# Designing a minibinder for a Gp6 domain containing protein

Target, a Gp6 domain containing protein: MSISDNTDNDLLEDLIESASRSIDRMANRRFYLDATASARLYRAYSDIFVYVDDIGTTSNLSVALDINGNGTYTKTLTLNQDYILDPLTAASLGRPFTQLTMVSNTETWPIFPGLTQNGLRPGVQVTARWGWPSVPDDINMACLILTADLYKRKDAPGGILGLGDLGVVRMSPIGRDVTAMVRAYKKEVIA

Starting binder: RPLGSGIPADVIEELVQIVADLLEALAEGGASDETRERVLDRMNPEQRRRVEEVLERRARERQ

Folding the sequences together gives this model.
């Protein structure tokens, strides 16, 4: 047991986690990179494009299609031959890829199986390490601001225990600016 | 290629003061050096240096 087994260490970690979850919810995305790849299913509404969750790295990336419409994903695509990842600038900007885009080749033009072929069954399986390549500085700063605000409130009347009842303490103009920047990272839900 | 996401310098300075305030409050609450490091490790090296400079300056002014 460390010499510093005090309650403020545990409280700070809880507040950091709470702030982090609030920021993830505000932005509708998760800003860290999964350690391992996992599979997710997508419906294709376009022959050429599929919008996906944040793909943080191409390591262990796999894209497979249900070409028979039977719930099995037997056709594996090859990155940079059958499809590419968009935005094209994502890697240079330290941002995730959010779209698969089919590319043409001299022999075939592969397409994503869509509703006419698969009905409501998802036609595309993506196995990826989901998340961001690294946490943006703005997001880390927003997390620290929220953590500091929550920690400061723990000693006030109605502090952390009354946070939900007394709700909103007006943040400084800088706090509102940082919150607005978190919203700039918001992942739009495709309607 | 911009660094720091384009946040104005005066906004960054106020954030540095907010983090310095947090670290001082944690120290008064008896938080360990390890707890302080967790806060500082979420910052980039330039931001961390600025926070440490503010804390050192405040400590000298209290003497």
């Amino acid at each position: 047991m460390s010499i510093s087994d005090n309650t403020d260490n545990d409280l700070l970690e809880d507040l950091i986690e709470s702030a982090s979850r609030s920021i993830d919810r505000m932005a509708n995305r998760r800003f860290y990179l999964d350690a391992t790849a996992s599979a997710r299913l997508y419906r294709a509404y376009s022959d050429i494009f599929v919008y996906v969750d944040d793909i943080g790295t191409t390591s262990n990336l796999s894209v497979a299609l249900d070409i028979n419409g039977n719930g099995t994903y037997t056709k594996t695509l090859t990155l940079n031959q059958d499809y590419i990842l968009d935005p094209l600038t994502a890697a240079s900007l330290g941002r995730p890829f959010t779209q698969l885009t089919m590319v043409s080749n001299t022999e075939t033009w592969p397409i994503f199986p869509g509703l006419t072929q698969n009905g409501l069954r998802p036609g595309v399986q993506v196995t990826a390490r989901w998340g961001w390549p690294s946490v943006p500085d703005d997001i880390n700063m927003a997390c620290l601001i929220l953590t500091a605000d929550l920690y400061k409130r723990k000693d006030a009347p109605g502090g952390i225990l009354g946070l939900g009842d007394l709700g909103v303490v007006r943040m400084s103009p800088i706090g509102r600016d940082v919150t607005a920047m978190v919203r700039a990272y918001k992942k739009e839900v495709i309607a | 290629r911009p660094l720091g996401s384009g946040i104005p310098a005066d906004v960054i300075e106020e954030l540095v003061q907010i983090v310095a305030d947090l670290l001082e409050a944690l120290a008064e609450g008896g938080a360990s050096d390890e707890t302080r490091e967790r806060v500082l490790d979420r910052m980039n090296p330039e931001q961390r240096r600025r926070v440490e400079e503010v804390l050192e300056r405040r400590a000298r002014e209290r003497q």

All structures and binding outcomes described here are computed predictions, not measurements.

## Helix 3, helix 2 and the binder's loops

Q: Gln47Arg alters helix 3 of the starting binder, whose placement on the target is too uncertain to assign Gln47 any contacts. Is predicted binding weaker or stronger?

A: Stronger. Arg47 forms a salt bridge with the target's Asp138 and a hydrogen bond to the backbone of Asp137, probably giving the binder a foothold on this acidic patch. This variant becomes the current lead, the design that new variants are built on and compared with until one improves on it.

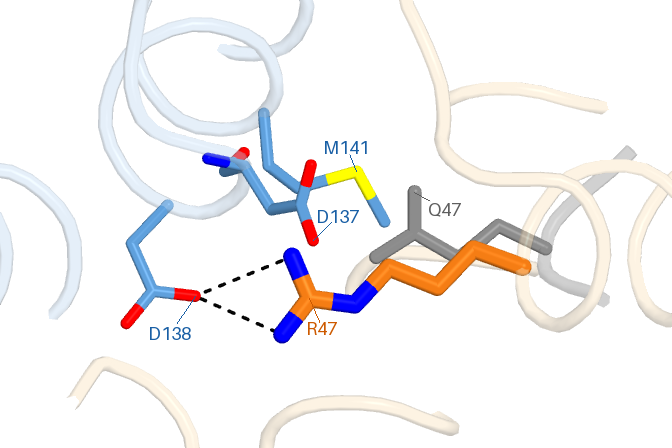
Gln47Arg beside the target's Asp137, Asp138 and Met141, with the old side chain gray, the new one orange and target residues blue. In every panel, a dashed line is a polar contact in that particular model; the text goes by what most predictions agree on, which may be fewer bonds.

Q: Ile7, in the binder's opening loop, rests against the target's Met181. With Ile7Tyr, would the modelled binder hold on more firmly?

A: No, less firmly. Tyr7 still meets Met181, but the binder's Ile18 loses contact with the target's Ile174. In this design, the larger ring may nudge helix 1 out of place. Ile7 stays.

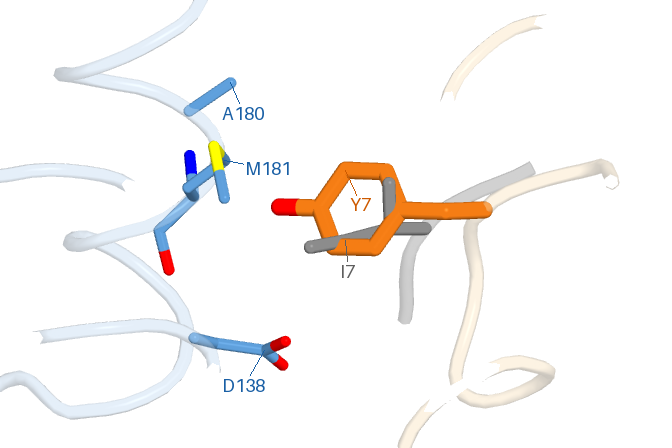
Ile7Tyr with the target's Asp138, Ala180 and Met181.

Q: Val39, on binder helix 2, touches the target's Leu144. What does Val39Leu do to predicted binding?

A: It impairs binding, and the binder can no longer be placed reliably. Both side chains are hydrophobic, so the likely problem is fit: leucine may be too long for the space. Val39 is kept.

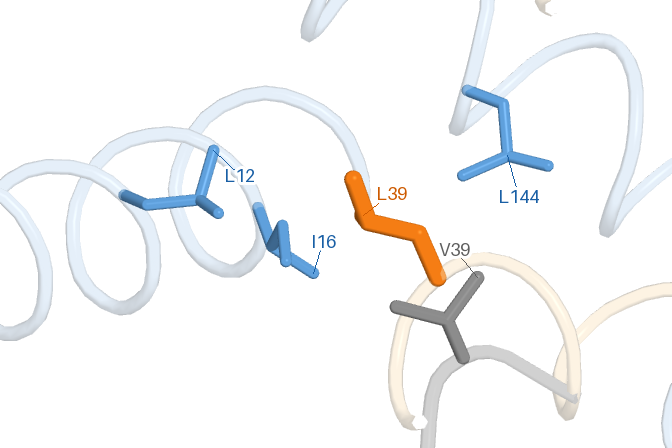
Val39Leu among the target's Leu12, Ile16 and Leu144.

Q: The binder's first residue, Arg1, only grazes the target's Arg95. How does Arg1Ser affect predicted affinity?

A: It leaves it about the same. Ser1 makes no lasting contact, and the binder's Arg42 loses a backbone hydrogen bond to the target's Asn140. The chain's tip seems to contribute little, and the current lead stands.

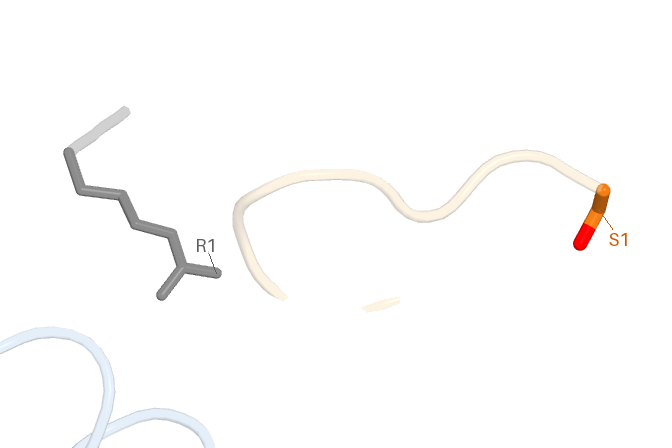
Arg1Ser, with the old binder laid onto the new pose and no target residue near enough to draw.

Q: Ser32, in the loop after binder helix 1, makes a backbone hydrogen bond with the target's Asn9. Any predicted binding penalty from Ser32His?

A: Yes, a penalty, and the binder's position becomes uncertain. Histidine could in principle make the same backbone bond, so its bulk may be crowding the target or reshaping the loop. Ser32 remains.

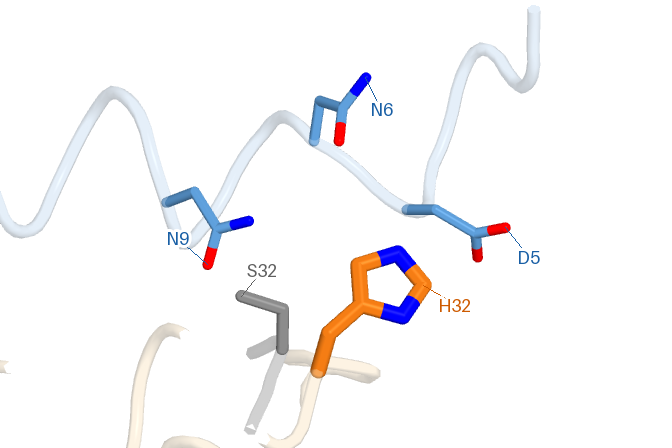
Ser32His near the target's Asp5, Asn6 and Asn9.

Q: Arg1Glu reverses the charge of the binder residue that brushes the target's Arg95. Going by the predictions, would I regret ordering it?

A: Not really; binding is essentially unchanged. An opposite charge might attract Arg95, but Glu1 settles on no partner, probably because the chain end is mobile. The current lead keeps Arg1.

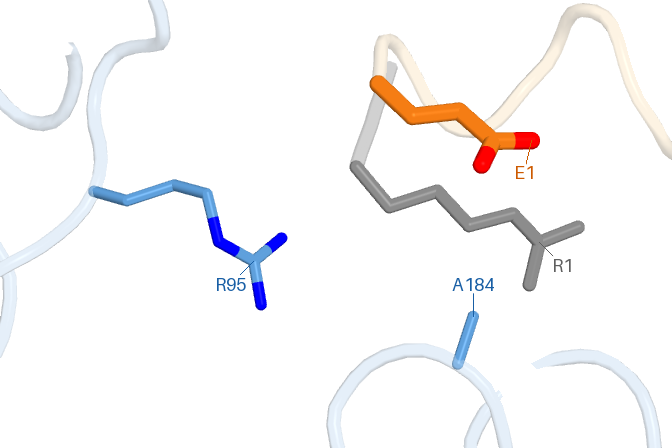
Arg1Glu with the target's Arg95 and Ala184.

## Helices 1 and 2 against the target's helices

Q: Arg42, on binder helix 2, hydrogen-bonds to the target's Asn140 through both backbone and side chain, and lies against Asn140 and Leu144. Is Arg42His predicted to bind more weakly or more strongly?

A: Much more weakly, with no dependable binding arrangement left. A short, rigid ring probably cannot follow the surface of Leu144 as arginine's long, flexible chain does. The substitution is dropped.

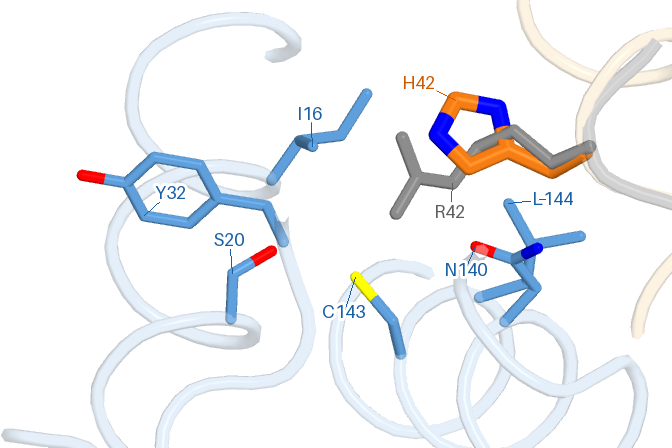
Arg42His amid the target's Ile16, Ser20, Tyr32, Asn140, Cys143 and Leu144.

Q: Gly29, at the end of binder helix 1, has only glancing contact with the target's Ile3 and Asp8. Would Gly29Asp give a firmer predicted hold?

A: Yes, firmer. Asp29 forms a salt bridge with the target's Lys154 and a hydrogen bond with Tyr151. These apparently outweigh the nearby negative charges of the target's Asp8 and Asp155, and a lost contact between binder Thr35 and target Leu12. The variant becomes the current lead.

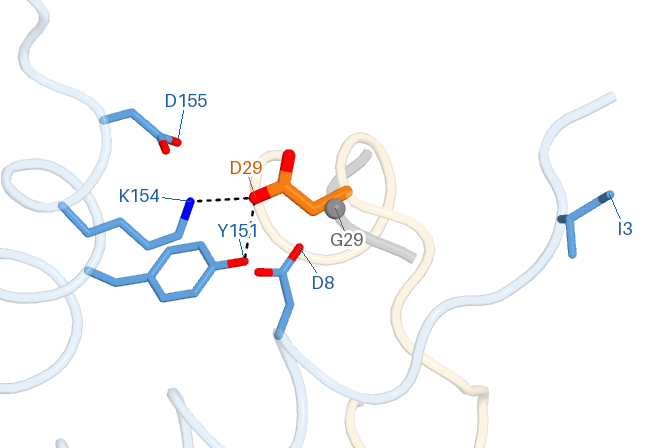
Gly29Asp with the target's Ile3, Asp8, Tyr151, Lys154 and Asp155.

Q: Ile18, midway along binder helix 1, sits against the target's Ile145 and Ile174. What effect is Ile18Asn expected to have on binding?

A: It impairs binding severely. Asn18 merely skims the target's Ala148, Lys152 and Ile174. A polar amide is likely a poor partner for two isoleucines, which offer its side chain no hydrogen bonds in exchange for lost water. Ile18 is retained.

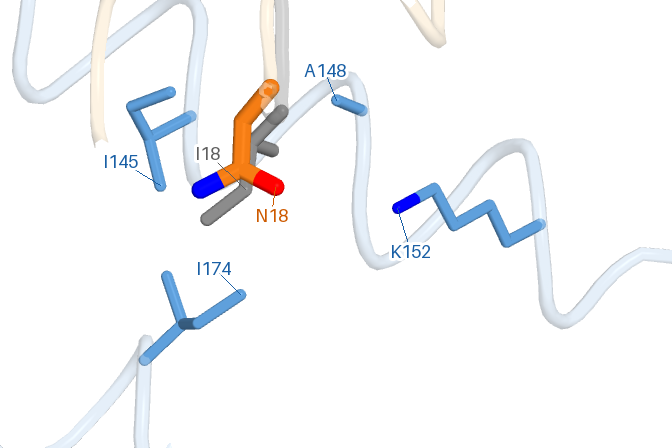
Ile18Asn near the target's Ile145, Ala148, Lys152 and Ile174.

Q: In the current lead, binder Arg42 hydrogen-bonds to the target's Tyr32 and Asn140 and leans on Leu144. What does Arg42Met do to computed affinity?

A: It raises it. Met42 nestles against the target's Ile16, Cys143 and Leu144 and makes a backbone hydrogen bond with Asn140, while binder Arg38 gains contact with Ile16. Methionine has the flexible reach that histidine lacks and, being uncharged, probably suits this largely nonpolar site better than arginine. This is now the current lead.

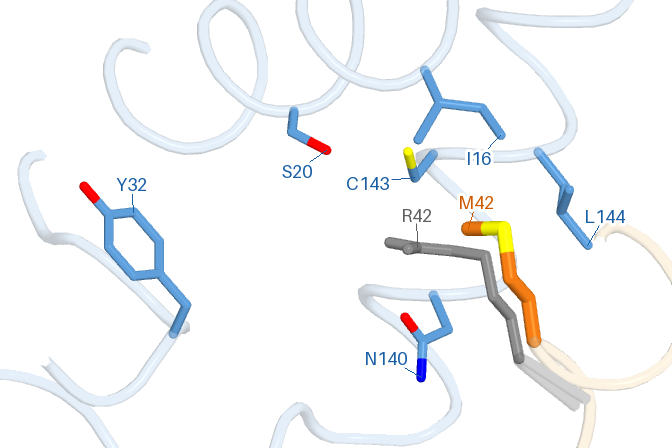
Arg42Met amid the target's Ile16, Ser20, Tyr32, Asn140, Cys143 and Leu144.

Q: Val19, on binder helix 1, contacts the target's Met141 and Leu144. Does Val19Met carry a predicted binding penalty?

A: Yes, a large one. Met19 touches both residues and also reaches the target's Ile145, so lost contacts do not explain the result. The longer side chain may overfill a tight space. Val19 stays.

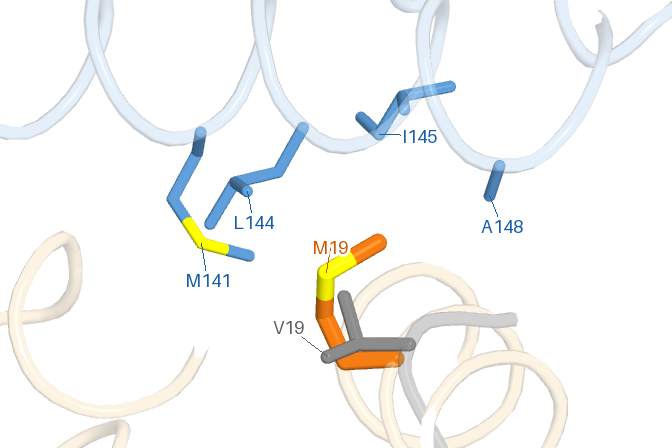
Val19Met against the target's Met141, Leu144, Ile145 and Ala148.

## The rim of the interface

Q: The binder's loop residue Ile7 now lies against the target's Asp138 and Met181. On predicted binding alone, is Ile7Glu an order I would regret?

A: Not really; binding is about the same. Glu7 has no consistent contact with the target, which suggests that the current lead depends little on this position. The substitution is not carried forward.

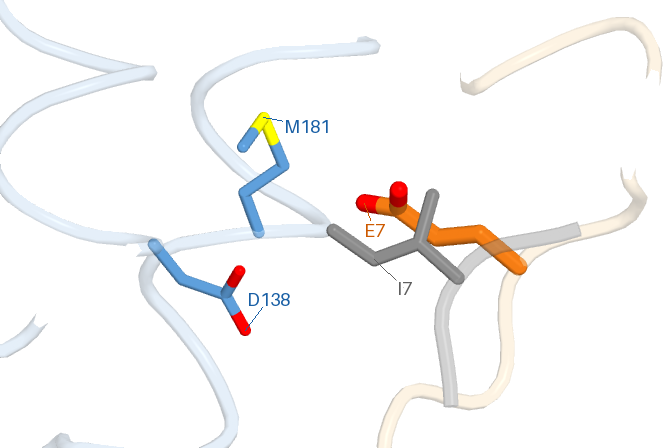
Ile7Glu with the target's Asp138 and Met181.

Q: Arg47, on binder helix 3, forms a salt bridge with the target's Asp138. Weaker or stronger in the model: the binder with Arg47Tyr?

A: Neither. Tyr47 gives up the salt bridge and rests on the target's Met141 instead. One useful contact may be replacing another, or the improved interface may rely less on this foothold. Arg47 is kept.

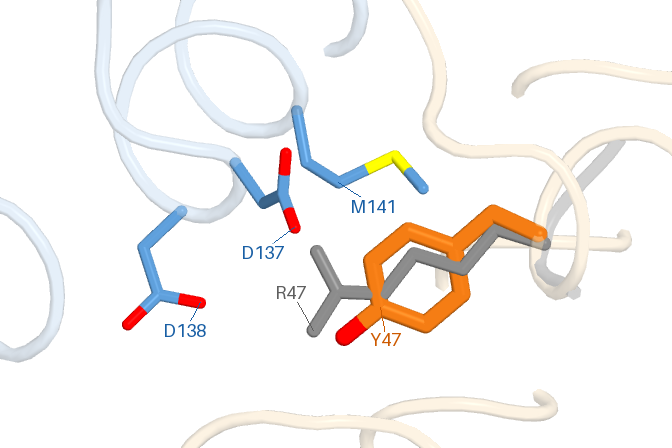
Arg47Tyr beside the target's Asp137, Asp138 and Met141.

Q: Arg38, on binder helix 2, lies along the target's Glu13 and Ile16 and forms a salt bridge with Glu13. Would the binder be expected to grip more firmly with Arg38Thr?

A: No, about as firmly as before. Thr38 hydrogen-bonds to the target's Asn9 and touches Leu12, while binder Thr35 shifts its hydrogen bond to the backbone of Asn9. The new contacts plausibly offset the old, and the current lead is unchanged.

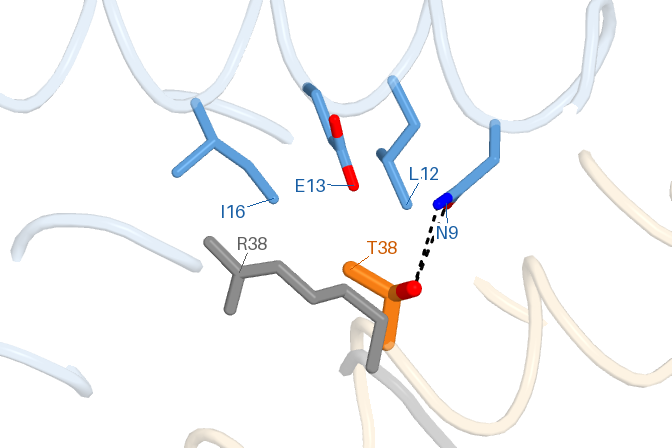
Arg38Thr with the target's Asn9, Leu12, Glu13 and Ile16.

Q: Ala31, in the loop between binder helices 1 and 2, makes only faint contact with the target's Asp8. How does Ala31Gly affect modelled binding?

A: It leaves binding much as it was. Gly31 is just as marginal a neighbor of Asp8, though binder Arg38 picks up a contact with the target's Leu12. The methyl group probably does little here. Ala31 remains.

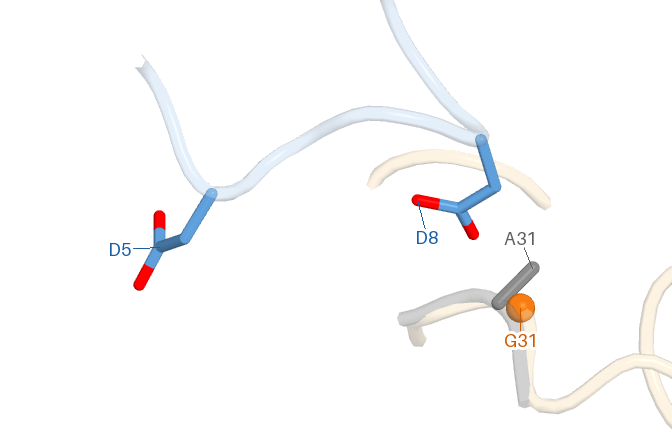
Ala31Gly near the target's Asp5 and Asp8.

## Around the target's Met181 and Leu144

Q: Leu15, on binder helix 1, touches the target's Met141, Ile145, Ile174 and Met181. What does Leu15Ala do to predicted affinity?

A: It raises it. Ala15 keeps only Met141 and Ile145, but binder Val11 now meets the target's Ala180 and Met181, and binder Glu14 meets Asp177. Leucine may have been propping the helix away from the surface, so that a smaller side chain lets its neighbors settle in. The variant becomes the current lead.

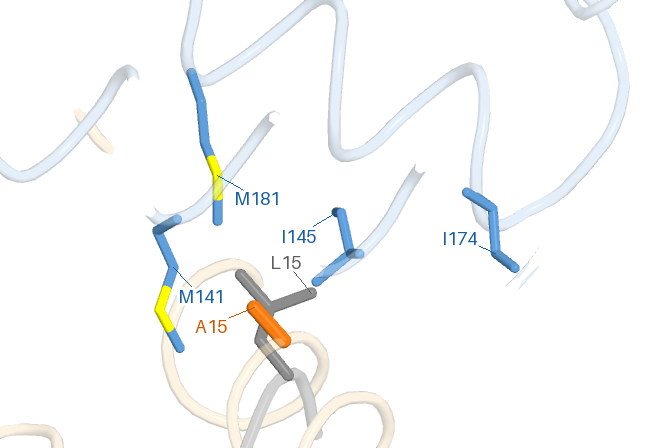
Leu15Ala with the target's Met141, Ile145, Ile174 and Met181.

Q: With Ala15 in place, binder Ile7 still contacts the target's Asp138 and Met181. Is there a predicted penalty for Ile7Tyr in this setting?

A: None, and no bonus either. Tyr7 hydrogen-bonds to the target's Asp138 and lies against Asp138, Ala180 and Met181. Meanwhile, binder Val11, Glu14 and Val19 lose contact with target Ala180, Asp177 and Met141, respectively. The ring again seems to disturb helix 1, but here its own gains may compensate. Ile7 stays.

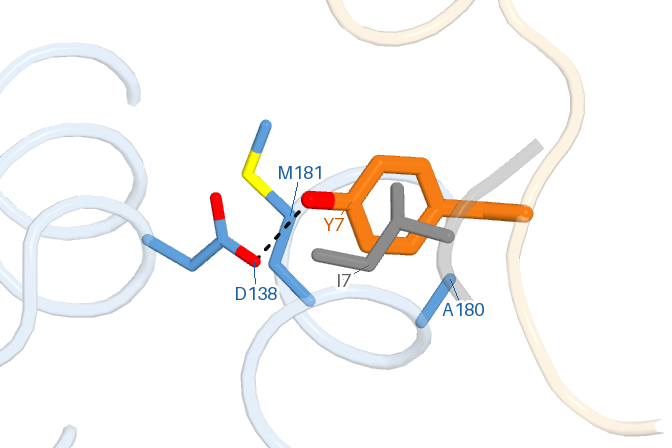
Ile7Tyr in the Ala15 binder, with the target's Asp138, Ala180 and Met181.

Q: Val39, on binder helix 2, now sits against the target's Leu12 and Leu144. Judging by predicted binding, would I regret ordering Val39Glu?

A: Probably; binding gets much worse. Glu39 still touches both leucines, but binder Met42, Val11 and Glu14 lose contact with target Ile16, Ala180 and Asp177, respectively. Glutamate, like leucine, is longer than valine, and it likely adds the cost of burying a charge. Val39 is kept.

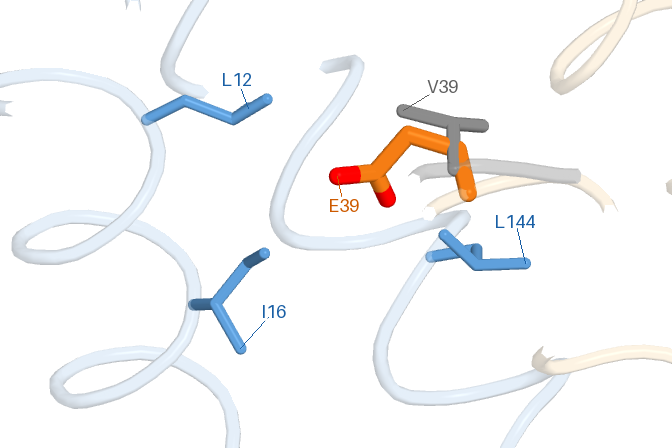
Val39Glu among the target's Leu12, Ile16 and Leu144.

## The whole interface

The best design carries Leu15Ala/Gly29Asp/Arg42Met/Gln47Arg. It is predicted to bind far better than the starting binder, with a confidently modelled interface.

Its sequence: RPLGSGIPADVIEEAVQIVADLLEALAEDGASDETRERVLDMMNPERRRRVEEVLERRARERQ

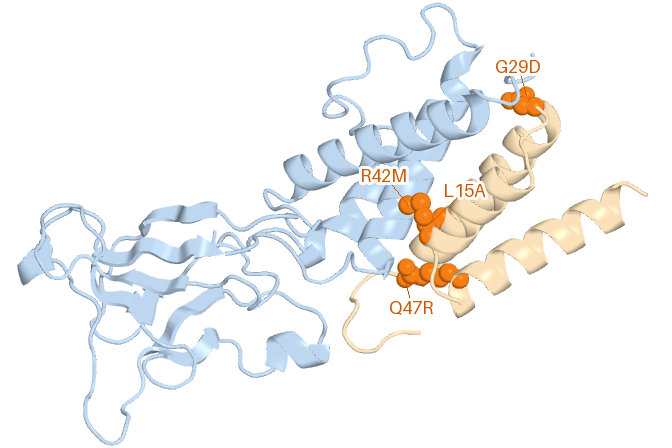
The whole final complex, with the target pale blue, the binder pale orange and side chains that differ from the start as orange spheres.

## What this target wants from a binder

The predictions favor a closely fitted hydrophobic core over the target's Met141, Leu144 and Ile145, extending to Leu12, Ile16 and Ile174. On the binder, that means a small side chain at 15, compact valines at 19 and 39, hydrophobic isoleucine at 18 and flexible, nonpolar methionine at 42. Binder Val11, Leu22, Ala25, Leu26 and Met43 also contact the target, but no variant tests them.

At the edges, the predictions favor aspartate at binder position 29, facing the target's Tyr151 and Lys154. At 47 they favor arginine paired with the target's Asp138, although tyrosine does about as well in a later design. Binder positions 1, 31 and 38 tolerate the substitutions tried, while tolerance at 7 appears to depend on the rest of the design.

The predictions argue against longer side chains at binder positions 19 and 39, asparagine at 18, buried charge at 39, and histidine at 32 or 42. In this core, a side chain that fits appears to matter more than one that touches more of the target.